# Designing a nanobody against a Clostridium DUF402 protein

The target is a DUF402 domain-containing protein from Clostridium: MKRKSTDRTYLKRVIDRDFISICVDDYDFKGYITLFKMNKVTQDCIIKYGEKNICVIDNGYKMMQYVPLNENYTLTAFCDKNNKLVQWYFDITYRNGIGDDGIPFYDDLYLDIVILPPSDIHLLDKDELDEARDTKEINDEQYNLACNVANKLMNDISNDRIPLFKRYETDLNHLLELVKR

The starting nanobody, numbered sequentially: DVQLVESGGGLVQAGGSLRVSCAASGRTSILQYMGWFRQAPGKEREFVAAILWSGGSTYYADSVKGRFTISRDSAKNTVYLQMNSLKPEDTAVYYCAAGYAIYRNSRGPELRAEYWGQGTQVTVSS

This is the structural model for those sequences.
Amino acid sequence: MKRKSTDRTYLKRVIDRDFISICVDDYDFKGYITLFKMNKVTQDCIIKYGEKNICVIDNGYKMMQYVPLNENYTLTAFCDKNNKLVQWYFDITYRNGIGDDGIPFYDDLYLDIVILPPSDIHLLDKDELDEARDTKEINDEQYNLACNVANKLMNDISNDRIPLFKRYETDLNHLLELVKR
Amino acid sequence: DVQLVESGGGLVQAGGSLRVSCAASGRTSILQYMGWFRQAPGKEREFVAAILWSGGSTYYADSVKGRFTISRDSAKNTVYLQMNSLKPEDTAVYYCAAGYAIYRNSRGPELRAEYWGQGTQVTVSS
């Protein structure tokens, strides 16, 4: 289980960046929304999902991440330089929190769900989760939590029960305006 | 909608101490920080101190480090600025501010004020 920071300072390819986090408490979301804006990168990043090659990082790309309070996942919208959605990315998490520096973090449980628009769903890194249990980096409770959360998310995605998919454009525009100031 | 109300300003002799406070009301759950700016006559408004709402990290302008202390009472949505070893150059209107932070190129936060109080006068006599 690795603690990850939403500002992604570990991504060395990003050499000019903006980051903002806001705390939100409204009708359908309570938590943090972050924007990581990758103004300039040294190299693009292309990921293969089955037969598809998807560019997920390049100049002007953004990651807007929902970090819900009291949930075991985060949801990231990957957007291109024109603010078009490239993919949805769920991280399955043991704990979501905020650091003393005001930057949200999450304790990653390895398992990820990627949705390529409109509805191409990929469950990723089950082998990393299995290895983490086998090497005792996580216990059986943490392992079962990751599997159960992933199964619930897969069901909710398939039944159109993810309200965040419908609000992201508004949230992205809001955060882009705040970062310009 | 967030409202900020300062109190505690006044006149004090150089070397003295003063404490100002700011109470936030309204939709305070969305705030990332609260803090203080000040403006002397004929000068631009300048940052003084801030405290992050979550985590409680504090930030100070170099001109006040070691003399001023920011703290908060989250139950009352109130921040305090304890000003010690006051100098005539600390004379200003002190504005409570609240808003959000931007982080550019992994530097410390750039604090953006979205909400302002009306200001409280602090005067330090020689």
């Amino acid at each position: 289980m690795k603690r990850k920071s939403t500002d992604r300072t570990y991504l060395k390819r990003v050499i000019d960046r903006d980051f903002i986090s806001i705390c939100v408490d409204d009708y359908d979301f309570k938590g943090y929304i972050t924007l990581f804006k990758m103004n300039k990168v040294t190299q693009d990043c292309i990921i293969k999902y089955g037969e598809k090659n998807i560019c997920v990082i390049d100049n002007g790309y953004k990651m807007m991440q929902y970090v819900p309070l009291n949930e075991n996942y985060t949801l990231t919208a990957f957007c291109d330089k024109n603010n078009k959605l490239v993919q949805w990315y769920f991280d399955i998490t043991y704990r979501n929190g905020i650091g003393d520096d005001g930057i949200p973090f999450y304790d990653d449980l390895y398992l990820d769900i990627v949705i390529l628009p409109p509805s191409d769903i990929h469950l990723l890194d089950k082998d990393e989760l299995d290895e983490a249990r086998d090497t005792k980096e996580i216990n059986d409770e943490q392992y079962n939590l990751a599997c159960n959360v992933a199964n619930k998310l897969m069901n909710d995605i398939s039944n159109d029960r993810i309200p965040l998919f419908k609000r992201y454009e508004t949230d992205l525009n809001h955060l882009l305006e705040l970062v310009k100031r | 909608d967030v409202q900020l109300v300062e109190s505690g300003g006044g006149l004090v002799q150089a070397g003295g101490s003063l404490r100002v406070s700011c109470a936030a009301s309204g939709r305070t759950s969305i705030l990332q920080y609260m803090g203080w700016f000040r403006q002397a006559p004929g000068k631009e408004r300048e940052f003084v101190a801030a405290i992050l709402w979550s985590g409680g990290s504090t930030y100070y302008a170099d001109s006040v480090k070691g003399r001023f202390t920011i703290s908060r009472d989250s139950a009352k949505n109130t921040v305090y600025l304890q000003m010690n070893s006051l100098k005539p150059e600390d004379t200003a209107v002190y504005y409570c501010a609240a808003g959000y932070a931007i982080y550019r190129n992994s530097r410390g936060p750039e604090l953006r004020a979205e909400y302002w109080g009306q200001g409280t006068q602090v005067t330090v006599s020689s």

All structures and all effects of sequence changes are inferred from computer predictions rather than measured.

## I30W/Y103L/E114D

Would I30W/Y103L/E114D tighten or loosen the predicted grip on the target? Loosen it.

Binder Trp30 reaches target Ile22, Val24 and His174, and Asp114 preserves the salt bridge to target Arg181. In CDR3, however, Leu103 loses tyrosine's contact with target Ile103 and its hydrogen bond to the target's Asp101 backbone. That may be the cost, though three residues change together.

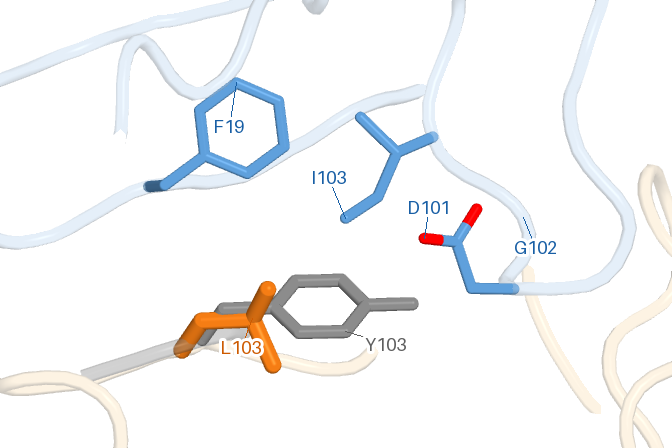
Y103L beside target Phe19, Asp101 and Ile103, with the old side chain gray, the new one orange and the target blue. Here and below, any dashes link polar atoms that lie close in one sampled model; the discussion ignores those that don't recur across predictions.

## Y103F

Y103F: keep or toss? Toss; predicted binding worsens.

Phenylalanine still lies against target Phe19 and Ile103, but has no hydroxyl to bond with the target's Asp101 backbone. This site seems to favor a polar tip as well as bulk.

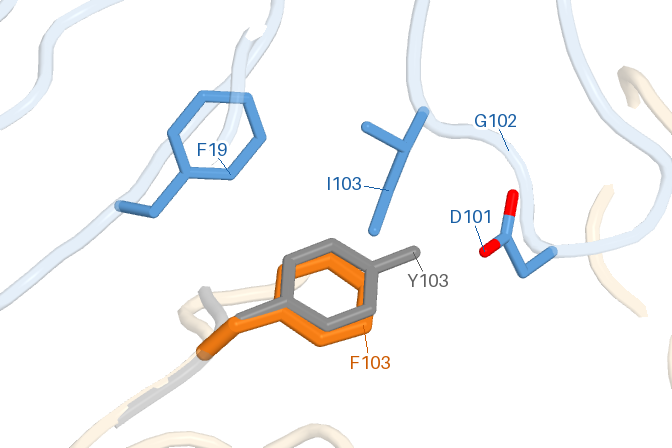
Y103F with target Phe19, Asp101 and Ile103.

## I102L/Y103H

Is I102L/Y103H predicted to strengthen or weaken binding? Strengthen it, so this becomes the parent sequence for further substitutions.

CDR3 slides along the target by one residue. Leu102 trades isoleucine's contact with target Val179 for Gly102 and a backbone pairing with Ser21. His103 settles against target Ile20 and Leu178, while binder Arg104 inherits the old tyrosine's place at target Phe19. The new alignment may explain the gain.

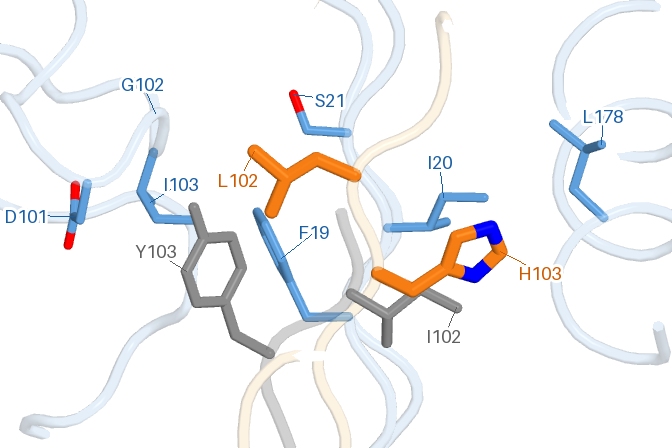
I102L/Y103H, with the old binder overlaid on the new pose, near target Phe19, Ile20, Ser21 and Leu178.

## Y100I/L102Q/R104M

Would Y100I/L102Q/R104M hurt the binder's grip? Yes, it is expected to weaken binding.

Ile100 gives up tyrosine's broad contact with target Ile22, His174 and Leu178. Met104 stays beside target Phe19 but loses Ile103 and the salt bridges to Asp7 and Asp101. Gln102's new hydrogen bond to the target's Asp101 backbone apparently cannot compensate.

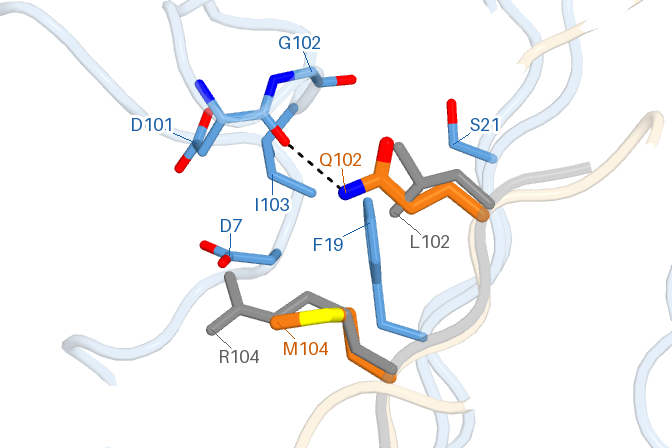
L102Q/R104M with target Asp7, Phe19, Ser21 and Asp101.

## L52K/R112Y

Does predicted binding survive L52K/R112Y intact? No, it weakens sharply.

In the parent sequence, Leu52 in CDR2 rests against target Asp101, and Arg112 bonds to the backbone of target Leu178 and Arg181. The variant has no reliable placement, so its contacts cannot tell us which substitution is responsible.

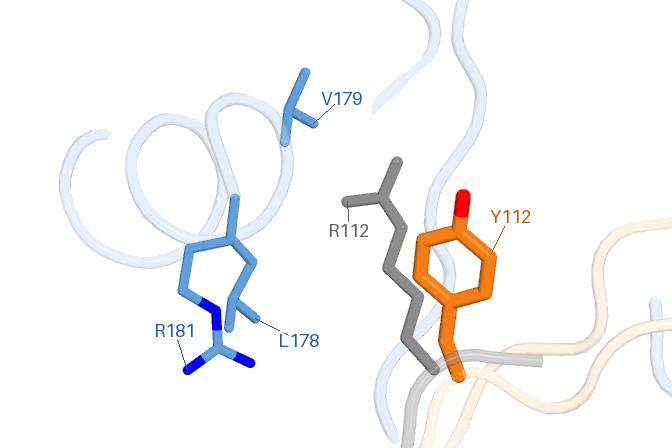
R112Y overlaid on the earlier pose, near target Leu178, Val179 and Arg181.

## L102V/H103R/S106N

Would L102V/H103R/S106N tighten or loosen the modelled grip? Neither, likely, and the parent sequence stays.

CDR3 slips back toward its starting alignment. Val102 loses the backbone pairing with target Ser21, and Asn106 lets go of target Arg17. Meanwhile Arg103 takes the site at target Phe19 and Ile103, bonding to the Asp101 backbone. Gains and losses seem to cancel.

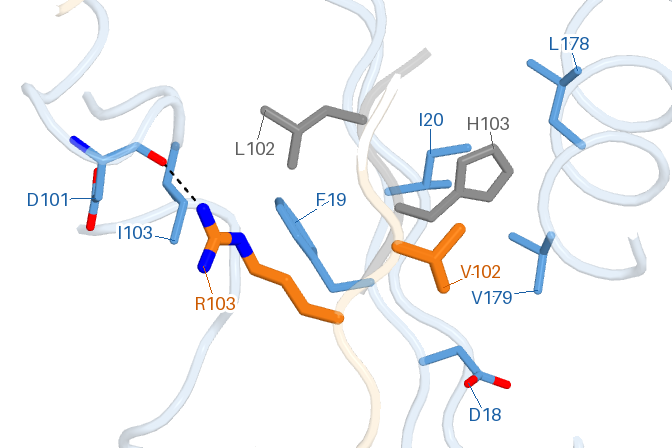
L102V/H103R, with the old binder overlaid on the new pose, near target Phe19, Ile20 and Asp101.

## S29D/N105R

S29D/N105R: keep or toss? Toss; computed binding is much worse.

Both original residues only graze the target. Arg105 gains a salt bridge to target Asp18, but Asp29 in CDR1 brings a negative charge close to target Asp25. Repulsion is a plausible cause, and binder His103 and Arg112 also lose contacts with target Leu178.

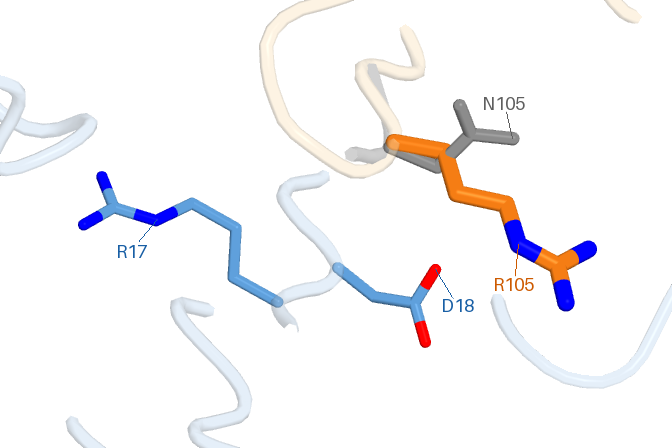
N105R with target Arg17 and Asp18.

## G55H/N105Y/R112Q

Is G55H/N105Y/R112Q predicted to strengthen or weaken binding? Weaken it, by a wide margin.

No dependable complex emerges. Histidine might crowd the spot where binder Gly55 brushes target Asp100, and Gln112 may not reproduce arginine's backbone hydrogen bonds. Neither idea can be separated from the effect of Tyr105.

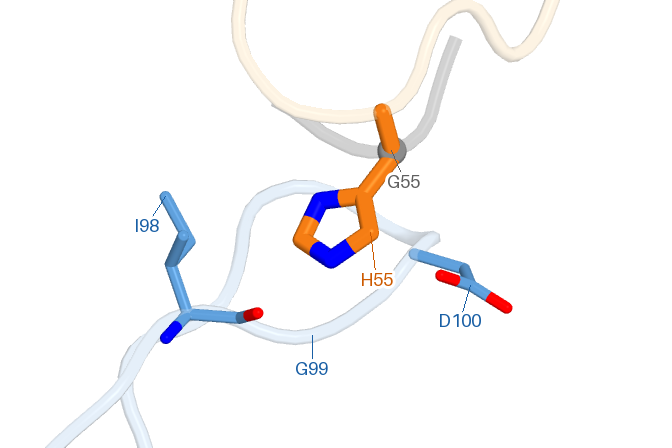
G55H with target Ile98, Gly99 and Asp100.

## S106N

Would S106N alone hurt the binder's grip? Yes, predicted binding weakens.

Ser106 hydrogen-bonds to the backbone of target Arg17, whereas asparagine finds no lasting partner. Binder His103 also loses target Leu178, and Arg104 its salt bridge to target Asp101. This suggests a disturbance along the loop, which the accompanying substitutions may have offset in L102V/H103R/S106N.

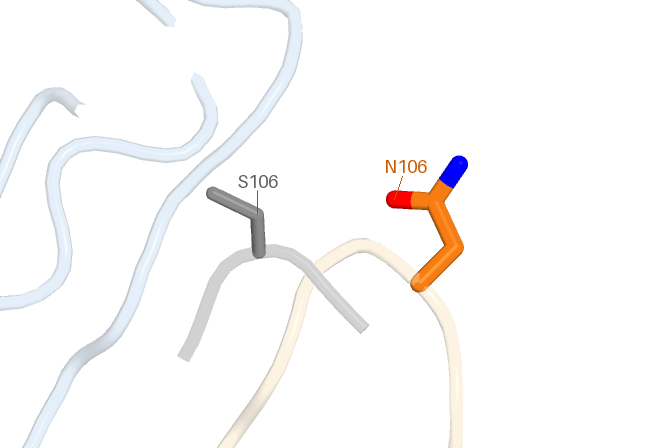
S106N, with the old binder overlaid on the new pose and no target residue near enough to draw.

## L52T/Y100R

Does modelled binding survive L52T/Y100R intact? No, it weakens.

Thr52 exchanges leucine's contact with target Asp101 for a hydrogen bond to the Asp100 backbone. Arg100 only skims the surface that tyrosine covered at target Ile22, His174 and Leu178. A flexible, charged side chain probably suits that largely nonpolar patch poorly, though Thr52 may share the blame.

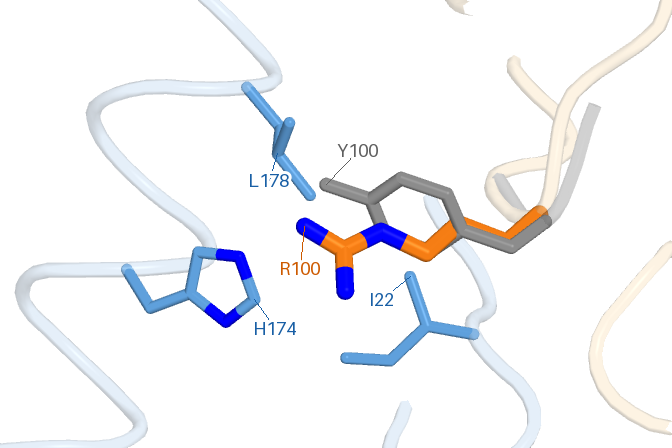
Y100R with target Ile22, His174 and Leu178.

## I30V/Q32P/Y100S

Would I30V/Q32P/Y100S tighten or loosen the predicted grip? Loosen it greatly.

The variant cannot be placed with confidence. Binder Ile30 has little contact to lose, but proline lacks the side-chain donor with which Gln32 can bond to the target's Ser21 backbone. Serine is also probably too small to replace the ring at binder position 100.

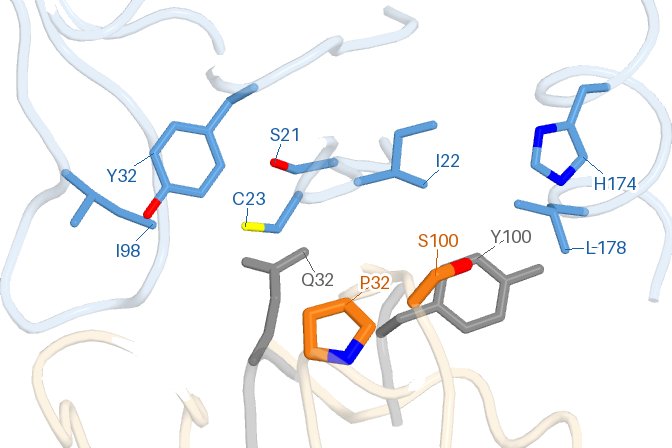
Q32P/Y100S with target Ser21, Ile22, His174 and Leu178.

## R104Y

R104Y: keep or toss? Keep; predicted binding improves, making this the parent sequence.

Tyrosine retains arginine's contacts with target Phe19 and Ile103, and replaces the salt bridges to Asp7 and Asp101 with hydrogen bonds to the Asp101 and Gly102 backbone. Binder Tyr100 also gains a backbone pairing with target Cys23, although Ser106 releases target Arg17. A ring with a polar tip now occupies the site that Tyr103 originally held, and it appears to fit better than a positive charge.

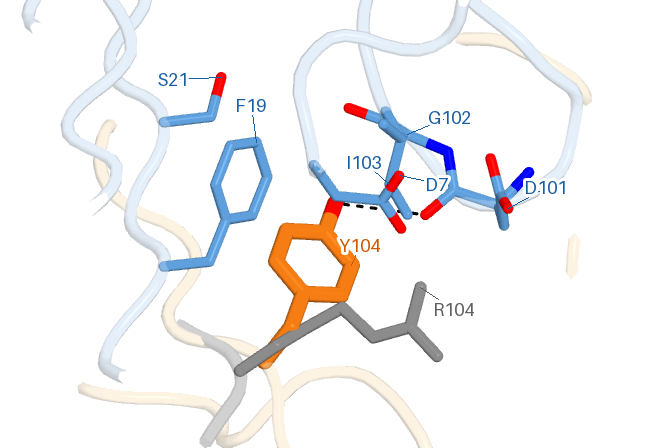
R104Y with target Asp7, Phe19, Asp101, Gly102 and Ile103.

## L52P/S54Y/Y100W

Is L52P/S54Y/Y100W predicted to strengthen or weaken binding? Weaken it severely.

No trustworthy arrangement remains to inspect. Proline could distort CDR2, and Tyr54 could be too bulky where serine meets target Ile98. Trp100 may not reproduce tyrosine's hydrogen bond to target His174.

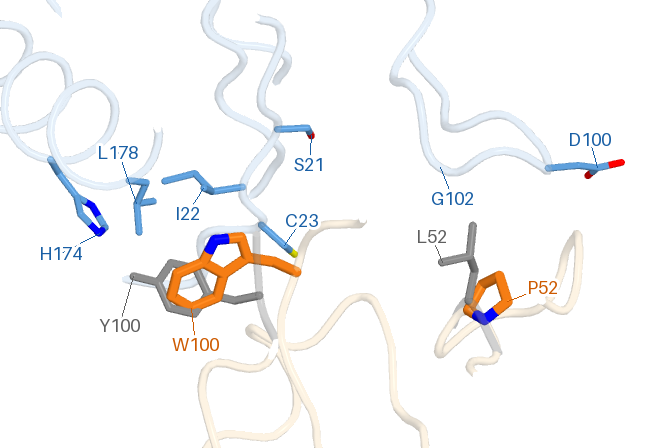
L52P/Y100W overlaid on the earlier pose, near target Ile22, Asp100, His174 and Leu178.

## L52I/S57T/E114D

Would L52I/S57T/E114D hurt the binder's grip? No, it is predicted to improve it, and all three substitutions enter the parent sequence.

Ile52 still rests against target Asp101, and Thr57 still bonds to the target's Asp100 backbone. Asp114 forms a salt bridge with target Arg181 that glutamate no longer made. CDR3 gains contacts with target Gly102, Leu178 and Val179 as CDR1 sheds some. No single substitution can claim the improvement.

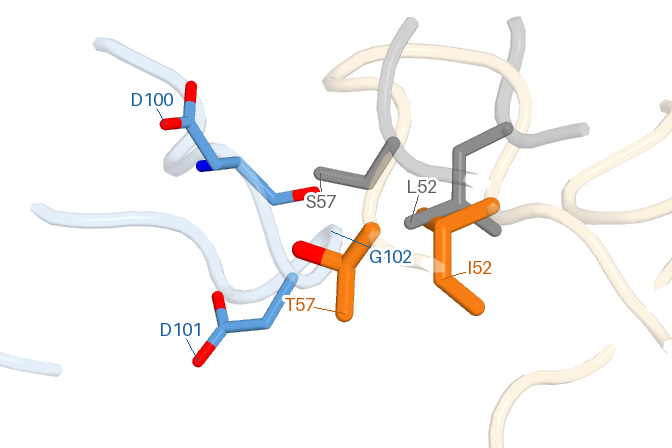
L52I/S57T with target Asp100, Asp101 and Gly102.

## I52K

Does predicted binding survive I52K intact? No, it weakens dramatically.

Despite the acidic neighbors, lysine forms no salt bridge. It lies against target Gly102 instead of Asp101, and the whole binder shifts, separating its Tyr100 from target His174 and breaking Thr57's bond to target Asp100. This position seems to prefer a compact, uncharged side chain.

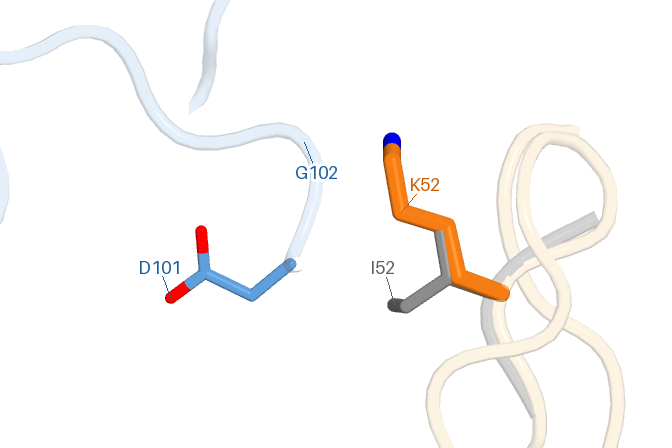
I52K, with the old binder overlaid on the new pose, near target Asp101 and Gly102.

## What this target wants from a binder

The best design carries L52I/S57T/I102L/Y103H/R104Y/E114D, has a confidently modelled interface and is predicted to bind far better than the starting nanobody.

Its sequence: DVQLVESGGGLVQAGGSLRVSCAASGRTSILQYMGWFRQAPGKEREFVAAIIWSGGTTYYADSVKGRFTISRDSAKNTVYLQMNSLKPEDTAVYYCAAGYALHYNSRGPELRADYWGQGTQVTVSS

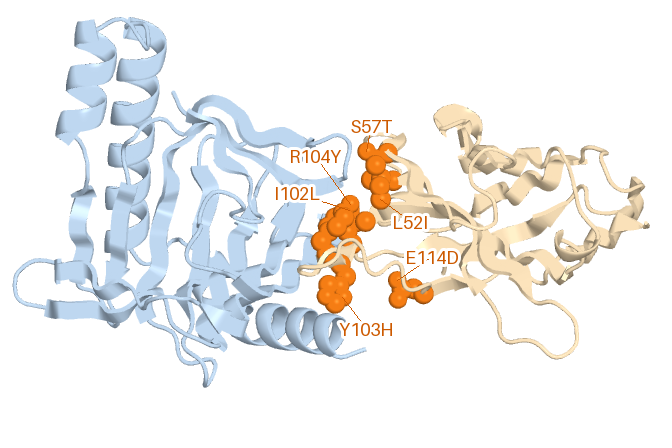
The final complex, with the target pale blue, the binder pale orange and the substituted side chains as orange spheres.

The predictions favor a CDR3 whose backbone pairs with the target strand at Arg17, Phe19 and Ser21, through binder Ser106, Tyr104 and Leu102. The best-supported side-chain preference is a tyrosine that covers target Phe19 and Ile103 while bonding to the Asp101 backbone. Binder His103 sits against target Ile20 and Val179, and Tyr100 spans target Ile22, His174 and Leu178. Every design replacing Tyr100 fares worse, though each carries other substitutions.

Around this core, the predictions favor a branched, nonpolar residue at binder position 52, a small hydroxyl side chain at 57, and Arg112 and Asp114 beside target Arg181. They argue against lysine at 52, asparagine alone at 106, a ring without its hydroxyl at the target's Phe19 site and, more tentatively, a negative charge near target Asp25.